The target is large ribosomal subunit protein uL29 from Chloroflexota.

Target sequence: MSDDKLEEMLENSREEMFNLRFQQASARLEDYSRLKHVRREIAQLESVLHMRRLAVETAVSESTELANFLKDKTWKATARYDYENLIAYQVEFTDESGDSLASAVVDLNKKRVRSRKARSASKKSSSLKSFEIAG

Starting minibinder: SNHMTEAERYMAQLARMEPKLESMLAEIKAMAARGDDEADIQKAINAGLEELALYDEVDRKLKAVQ

Predicted complex (target, then binder):
Amino acid sequence: MSDDKLEEMLENSREEMFNLRFQQASARLEDYSRLKHVRREIAQLESVLHMRRLAVETAVSESTELANFLKDKTWKATARYDYENLIAYQVEFTDESGDSLASAVVDLNKKRVRSRKARSASKKSSSLKSFEIAG
Amino acid sequence: SNHMTEAERYMAQLARMEPKLESMLAEIKAMAARGDDEADIQKAINAGLEELALYDEVDRKLKAVQ
């Protein structure tokens, strides 16, 4: 076997090993891209739950009347964003039986202010737009 | 009879964790669709984030032995 033929065989073997390693790296990149989707969706779900919790907390913190009404009661709250009518969060407070105790409308859009200076200027704005105590 | 390299062990672990992470996401979505208690959904979210952190740790270990 000539030296030229032997070197050609070794170079072909090195090229094959490189291709296998490249395929492994590409498979890992595809796996990482799938996990990027998982990371993004978990973060989105956490953000939705955070905003719902904030809407409930805002309703109770911004109305002394609502807070006093609820303080002696066992209650649960749900918050949902109304895209069509309120353009705000609809908060419902219910008792153990699922009966309505109160409701509130909370506008968190002003809390989306992007600049720190603008956030300071806007923190006196009321986010609680209305509430209603059942009965 | 063949021994796996340390890199091969880490790669196998990462491969097993992928379907687990997809399953965890699917369960969080199912909990939300059912209207499960939000505290329980948050616990499931936190478990998913912890598993992602473990995935990243194993990936770093793989890079260190390659």

All structures and outcomes here were computed, and none was confirmed by experiment.

## Design 1: D59→E

D59, on the binder's second helix, formed a salt bridge with target R28. With D59→E, the predicted hold on the target was neither tighter nor looser. The longer glutamate found no steady partner, which suggests that the bridge contributed little. The starting sequence remained the running best.

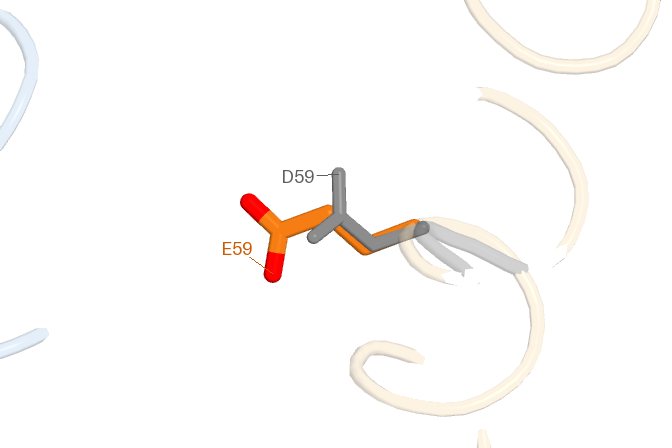
D59→E, with the old binder laid onto the new pose, the old side chain gray and the new one orange; target residues, blue in close-ups, are too distant to appear here. Here and below, any dashes link polar atoms that lie close in one sampled model; some don't hold up in repeat predictions, and the text doesn't count them.

## Design 2: L49→K

Binder L49, also on the second helix, rested against target I42. L49→K improved predicted affinity over the running best. The lysine lay against target E46 and formed a salt bridge with it, a pairing apparently worth more in this background than the hydrophobic contact it replaced. The change was carried forward.

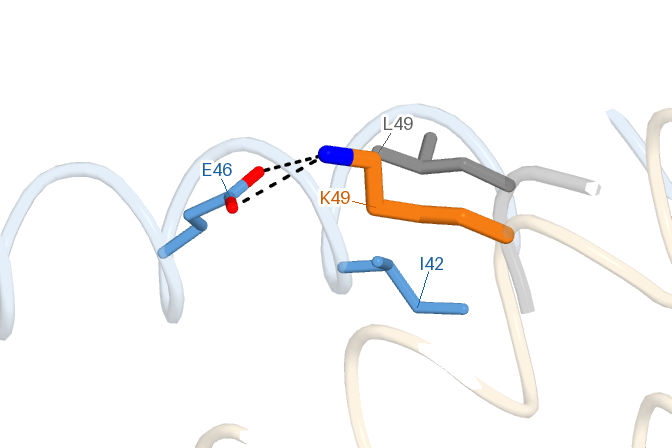
L49→K beside target I42 and E46.

## Design 3: L14→I/K49→R/D59→L

Binder L14 grazed target R28, while K49 and D59 paired with target E46 and R28, respectively. With all three changes, predicted engagement was severely impaired. The variant could not be placed reliably on the target, so its contacts offered no explanation and no single change could be blamed. Design 2 remained the running best.

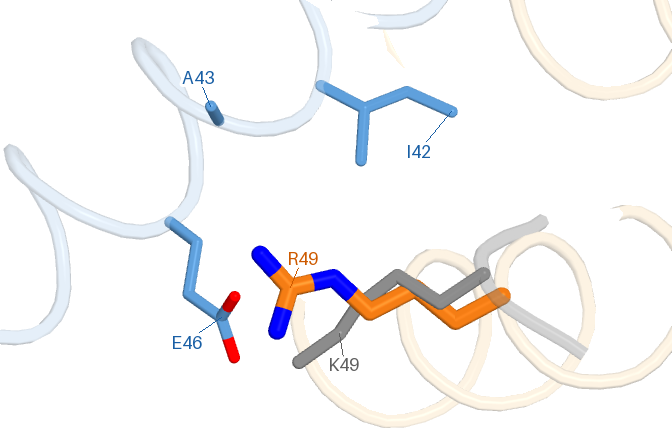
K49→R, with the variant laid onto the earlier pose, near target I42, A43 and E46.

## Design 4: L14→I/N46→Q/D56→N

Binder L14 and N46 only brushed target R28 and E46, whereas D56 made a salt bridge with target R39. In this variant, the modeled bond was far weaker than in the running best. The binder sat differently, with N56 touching target E11 and hydrogen bonding to target R14, and neither I14 nor Q46 held a contact. Losing the charge opposite R39 may have unseated it, though that change was not isolated. Nothing was kept.

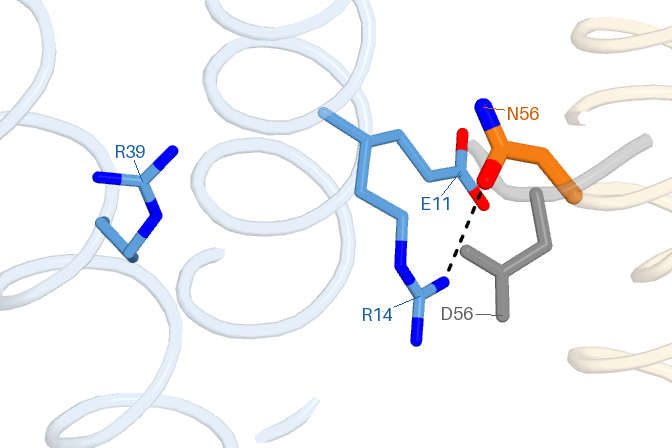
D56→N with target E11, R14 and R39.

## Design 5: E38→F/I45→S/D59→M

Binder E38 touched target L49 and paired with target R52, I45 lay against target L45 and E46, and D59 bridged to target R28. In predicted binding, the running best had a large advantage and stayed in place.

The pose shifted. F38 met target L49, R52, R53, V56 and T78, S45 hydrogen bonded to target E46, and M59 touched target L29. The new contacts plausibly failed to make up for the lost salt bridges and the isoleucine's nonpolar bulk.

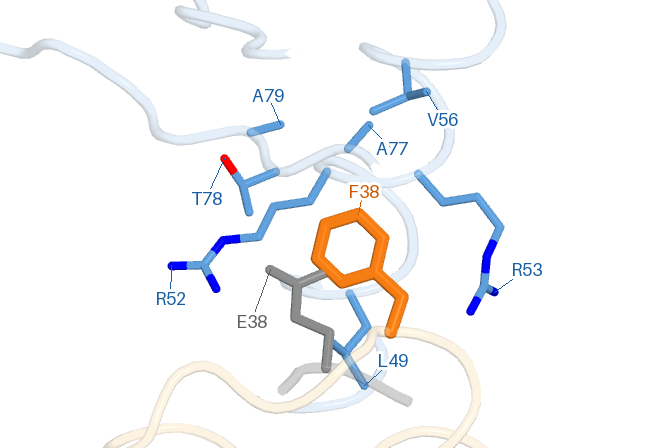
E38→F among target L49, R52, R53, V56 and T78.

## Design 6: K29→I/Q42→L/D56→G

Binder K29 and D56 formed salt bridges with target E41 and R39, and Q42 hydrogen bonded to target E46. When the three changes were modeled, the complex was greatly destabilized, and they were dropped. No dependable pose emerged. Stripping polar partners from both helices could have been responsible, as could placing a flexible glycine within a helix.

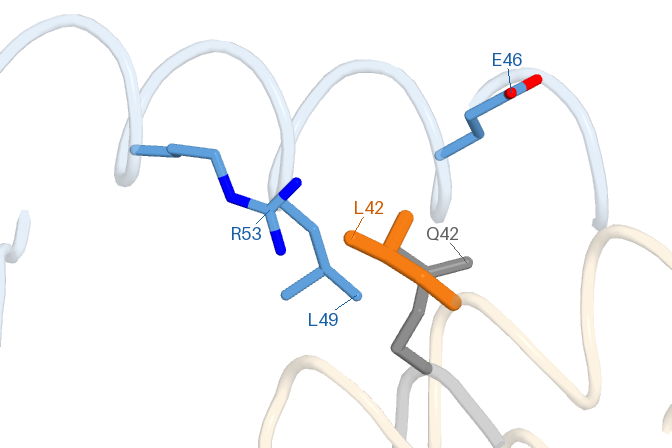
Q42→L near target E46, L49 and R53.

## Design 7: E18→Y/G48→S/K49→D

E18, on the binder's first helix, lay against target D31, R34 and L35, close to the negative charge of D31. Binder G48 skimmed target I42, and K49 paired with target E46. The changes loosened the predicted hold and were not kept.

Y18 touched target D31 and L35, S48 stayed marginal, and D49 faced target E46 with a like charge. Binder Q42 also lost its hydrogen bond to E46. The charge reversal may have hurt in this background, but its effect could not be separated from the others.

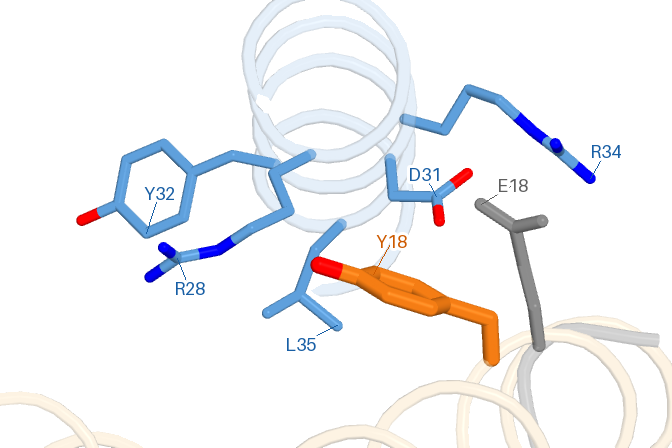
E18→Y with target R28, D31, Y32, R34 and L35.

## Design 8: E18→L/L62→R

Binder E18 again started beside target D31, R34 and L35, and L62, near the end of the second helix, scarcely reached target R28. Computed affinity improved, making this pair the new running best.

L18 kept the same neighbors without setting an acid next to target D31. Binder E22 traded a hydrogen bond to target H37 for a salt bridge with target R34. Meanwhile, R62 brought a like charge near target R28, and binder D59 lost its bridge there. On chemistry alone, the leucine looked the likelier source of the gain.

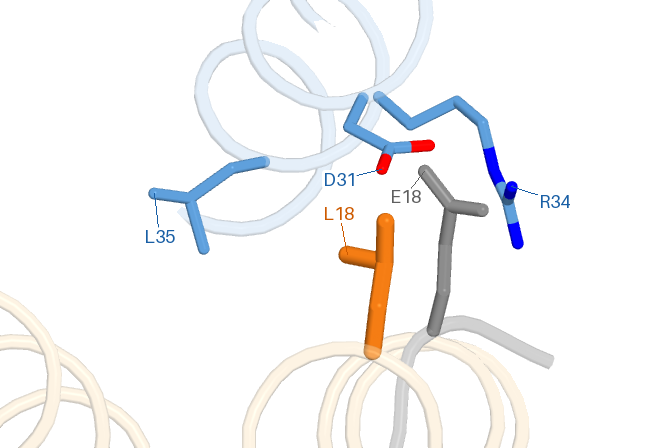
E18→L against target D31, R34 and L35.

## Design 9: L18→F/I28→V

Binder L18 contacted target D31, R34 and L35, while I28, farther along the first helix, leaned on target L45. With both changes, engagement was predicted to be impaired. F18 retained target R34 and L35 but lost D31, and V28 still reached target L45. The ring may have fitted less well, or the smaller valine may have packed less snugly. Design 8 stood.

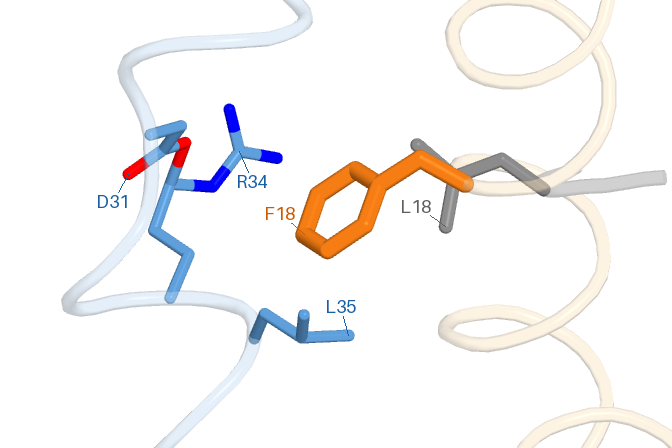
L18→F beside target D31, R34 and L35.

## Design 10: L18→E

This change restored glutamate in place of the leucine lying on target D31, R34 and L35, leaving binder R62 alone. The modeled bond was weaker than in the running best, so L18 stayed.

E18 touched target L35 and formed a salt bridge with target R34, but binder E22 lost its own bridge to that arginine. This comparison isolated position 18. Leucine probably suited it because it covered the patch without competing for R34 or adding negative charge near D31.

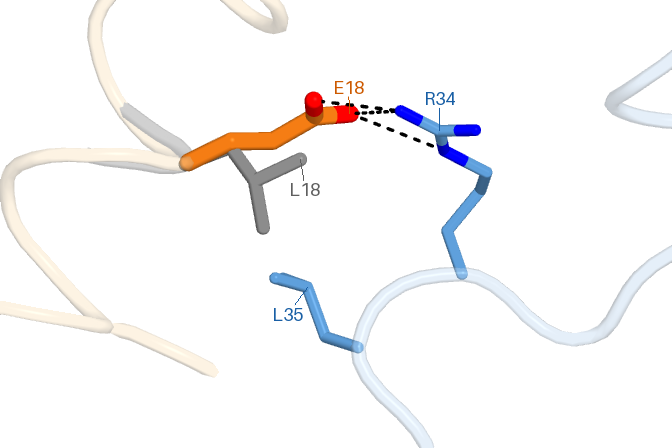
L18→E, with the old binder laid onto the new pose, beside target R34 and L35.

## Design 11: K29→H/L52→M/D56→Y

Binder K29 paired with target E41, while L52 and D56 both engaged target R39, one by packing and the other by charge. Predicted binding favored the running best by a wide margin, and the changes were discarded. There was no trustworthy pose to inspect. As in design 6, the charges at binder positions 29 and 56 had been removed together, a suggestive pattern that did not establish the cause.

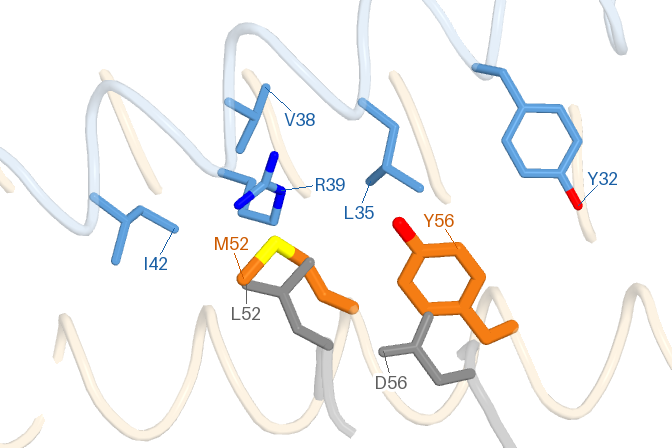
L52→M/D56→Y near target Y32, L35, V38, R39 and I42.

## Design 12: A32→F/E38→D/K49→E

A32, late in the binder's first helix, had no stable target contact. Binder E38 touched target L49 and bridged to target R52 and R80, and K49 paired with target E46. When these changes were modeled, the complex was stabilized, and all three were carried forward.

F32 spread across target L45, V48, L49 and R52. D38 preserved the glutamate's contacts, and binder Q42 gained one with target L49. E49, however, exchanged a salt bridge for a like charge beside target E46. Covering a largely hydrophobic patch with the ring plausibly outweighed that cost, although A32→F was never tested alone.

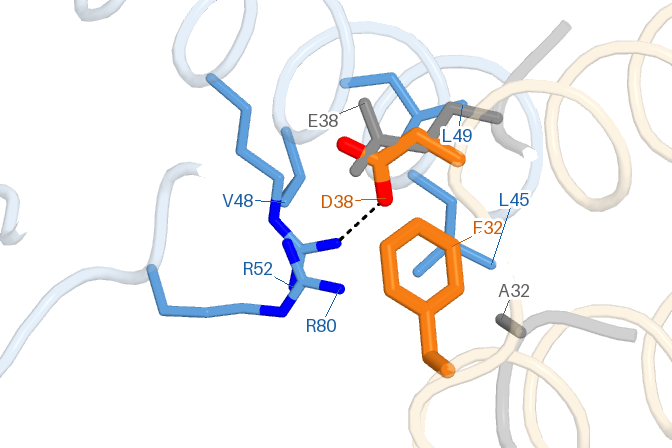
A32→F/E38→D with target L45, V48, L49, R52 and R80.

## Design 13: E22→F

Binder E22, on the first helix, formed a salt bridge with target R34. E22→F left the expected hold about as tight as before. The ring lay against target R34 and V38, so added packing may have roughly repaid the lost charge pair. Design 12 remained the running best.

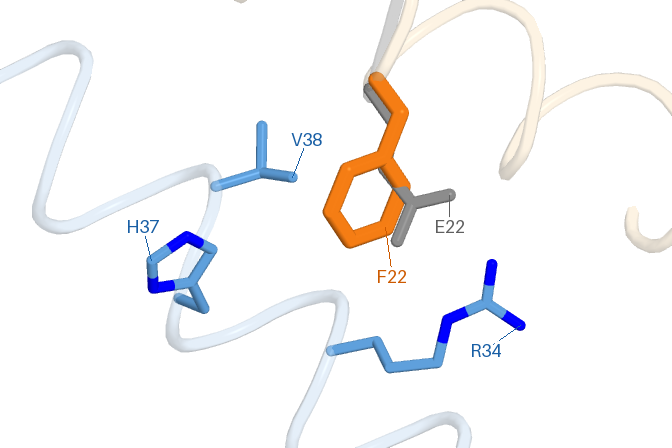
E22→F near target R34, H37 and V38.

## Design 14: F32→Y/L52→N

Binder F32 covered target L45, V48, L49 and R52, and L52 rested on target R39. Predicted affinity was retained, which left the running best unchanged.

Y32 covered the same patch and added a hydrogen bond to the backbone of target L45. N52 stayed against target R39 and hydrogen bonded to it. Polar groups must give up water to form such bonds, which may explain the lack of a net gain. The two changes could also have offset each other.

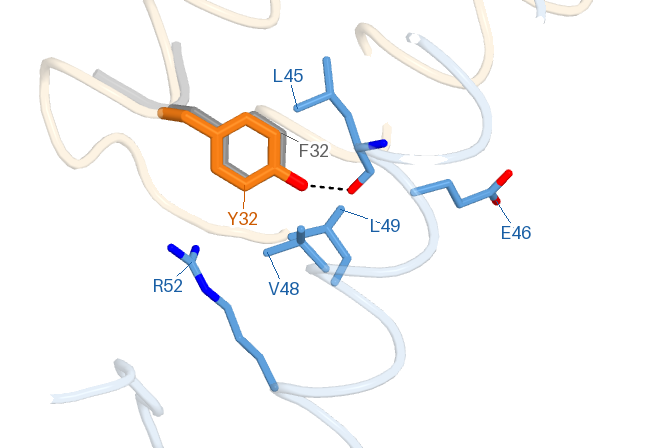
F32→Y among target L45, E46, V48, L49 and R52.

## Design 15: L52→D

Binder L52 lay against target R39, about one helical turn from binder D56. With L52→D alone, engagement was predicted to be badly impaired, and the leucine was kept.

No reliable pose was available to explain this. An acid near an arginine looks attractive on paper, but neutral asparagine had been tolerated in design 14, so the charge itself was suspect. It may have been costly to bury near target L35, V38 and I42, or repelled by binder D56.

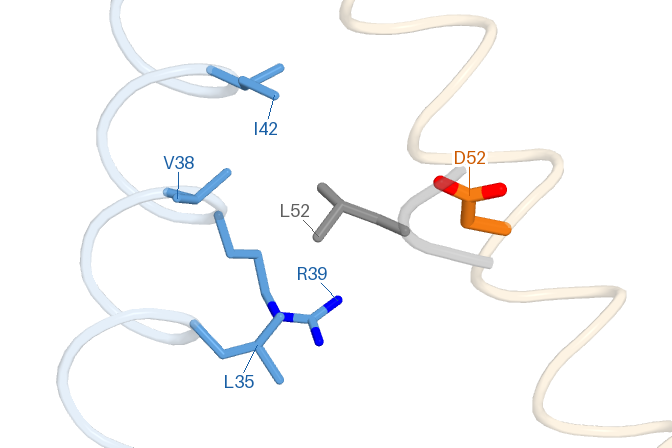
L52→D, with the variant laid onto the earlier pose, near target L35, V38, R39 and I42.

## Design 16: L25→I/I41→L/R62→K

Binder L25 contacted target V38 and E41, I41 touched target L49, and R62 sat near target R28. The variant's computed bond was about as strong as in the running best, and it was not adopted. I25 met target E41 and I42, L41 kept target L49, and K62 had no steady partner. Binder L21 picked up target V38, so these conservative swaps seemed mostly to redistribute the packing.

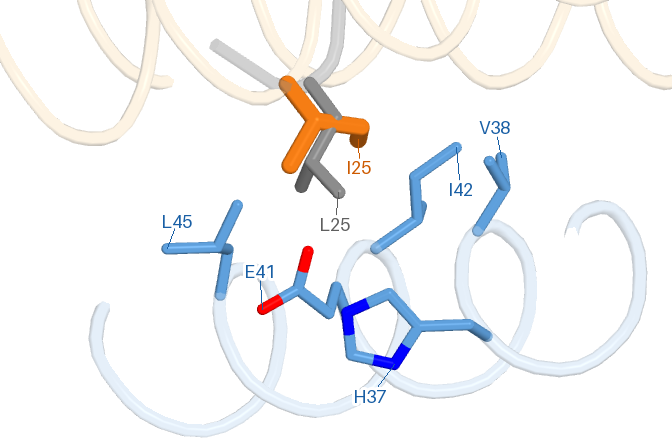
L25→I with target H37, V38, E41, I42 and L45.

## Design 17: G48→A/E49→K/R62→L

Binder G48 grazed target I42, while E49 and R62 faced like charges at target E46 and R28. Against the running best, predicted binding was a tie. A48 remained peripheral, K49 restored the salt bridge with target E46, and L62 made no lasting contact. The contacts did not explain why relieving both repulsions brought no benefit. Design 12 stayed in place.

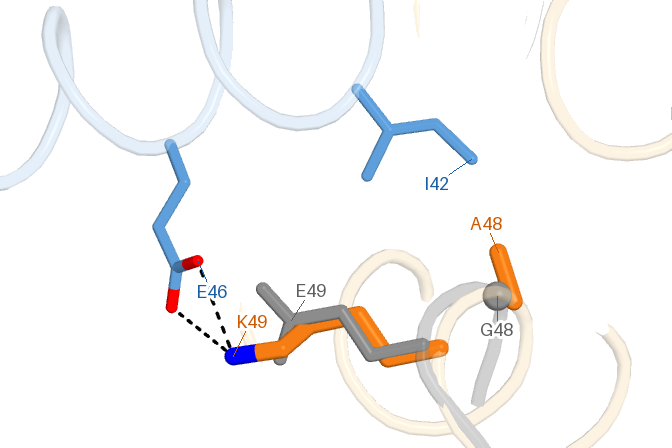
G48→A/E49→K beside target I42 and E46.

## Design 18: L18→I/E49→K

Binder L18 lay on target D31, R34 and L35, and E49 sat near target E46. When the pair was modeled, the complex's stability was essentially unaffected, and neither change was kept. I18 preserved the leucine's contacts, and K49 again bridged to target E46. That bridge had seemed useful in design 2, but perhaps mattered less once packing elsewhere had improved.

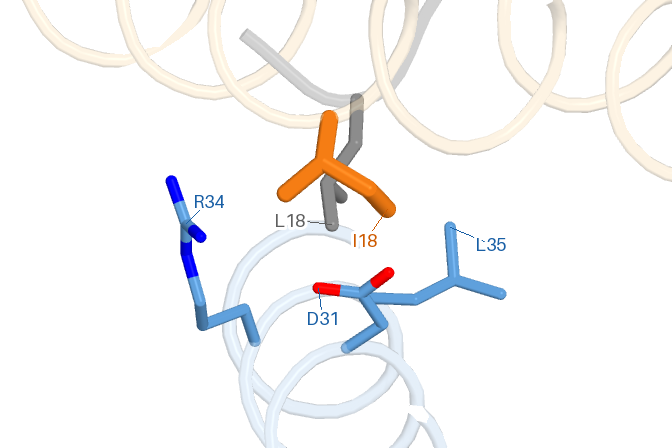
L18→I against target D31, R34 and L35.

## Design 19: Q42→L

Binder Q42, on the second helix, hydrogen bonded to target E46 and R53 and touched target L49. Q42→L made the predicted hold neither tighter nor looser and was not carried forward. The leucine kept only the contact with target L49, suggesting that those hydrogen bonds added little net stability.

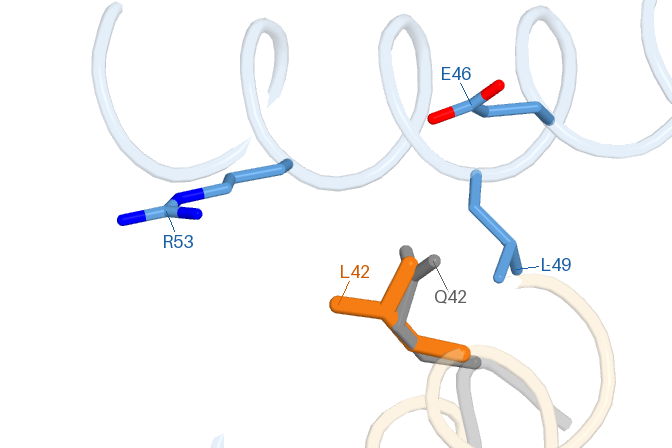
Q42→L beside target E46, L49 and R53.

## What the predictions favored

Design 12 was the best overall, with far better predicted binding than the start. It carried E18→L/A32→F/E38→D/L49→E/L62→R, and its interface was modeled with confidence.

Final sequence: SNHMTEAERYMAQLARMLPKLESMLAEIKAMFARGDDDADIQKAINAGEEELALYDEVDRKRKAVQ

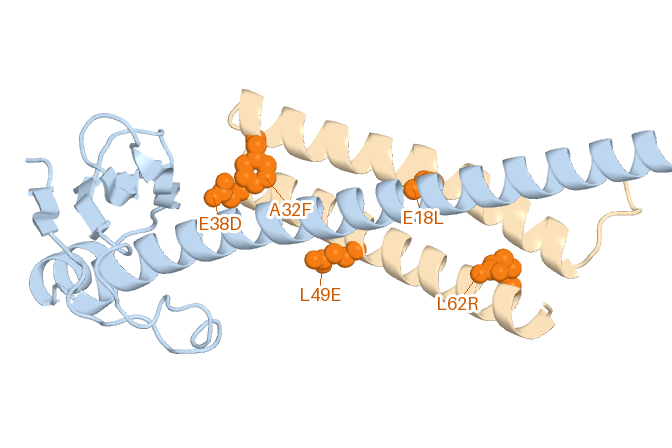
The whole final complex, with the target pale blue, the binder pale orange and side chains that differ from the start shown as orange spheres.

The predictions favored nonpolar coverage along the target's helical face. At one end, binder position 18 preferred leucine to glutamate over target D31, R34 and L35, and isoleucine also appeared acceptable. At the other, the leading designs put phenylalanine or tyrosine at position 32, over target L45, V48 and L49. Binder L25, I28, I41, I45, L52 and Y55 supplied much of the remaining packing.

Around that core, the favored designs kept an acid at binder position 38 for target R52 and R80, K29 for target E41, and D56 for target R39. Every variant that removed one of these charges fared far worse, though always alongside other changes. Binder positions 22, 42, 49 and 62 were more forgiving in the final background.

The clearest things to avoid were aspartate at binder position 52 and glutamate at 18. With less certainty, the predictions also argued against aromatic rings at 18, a small polar residue at 45, and giving up the acid at 56.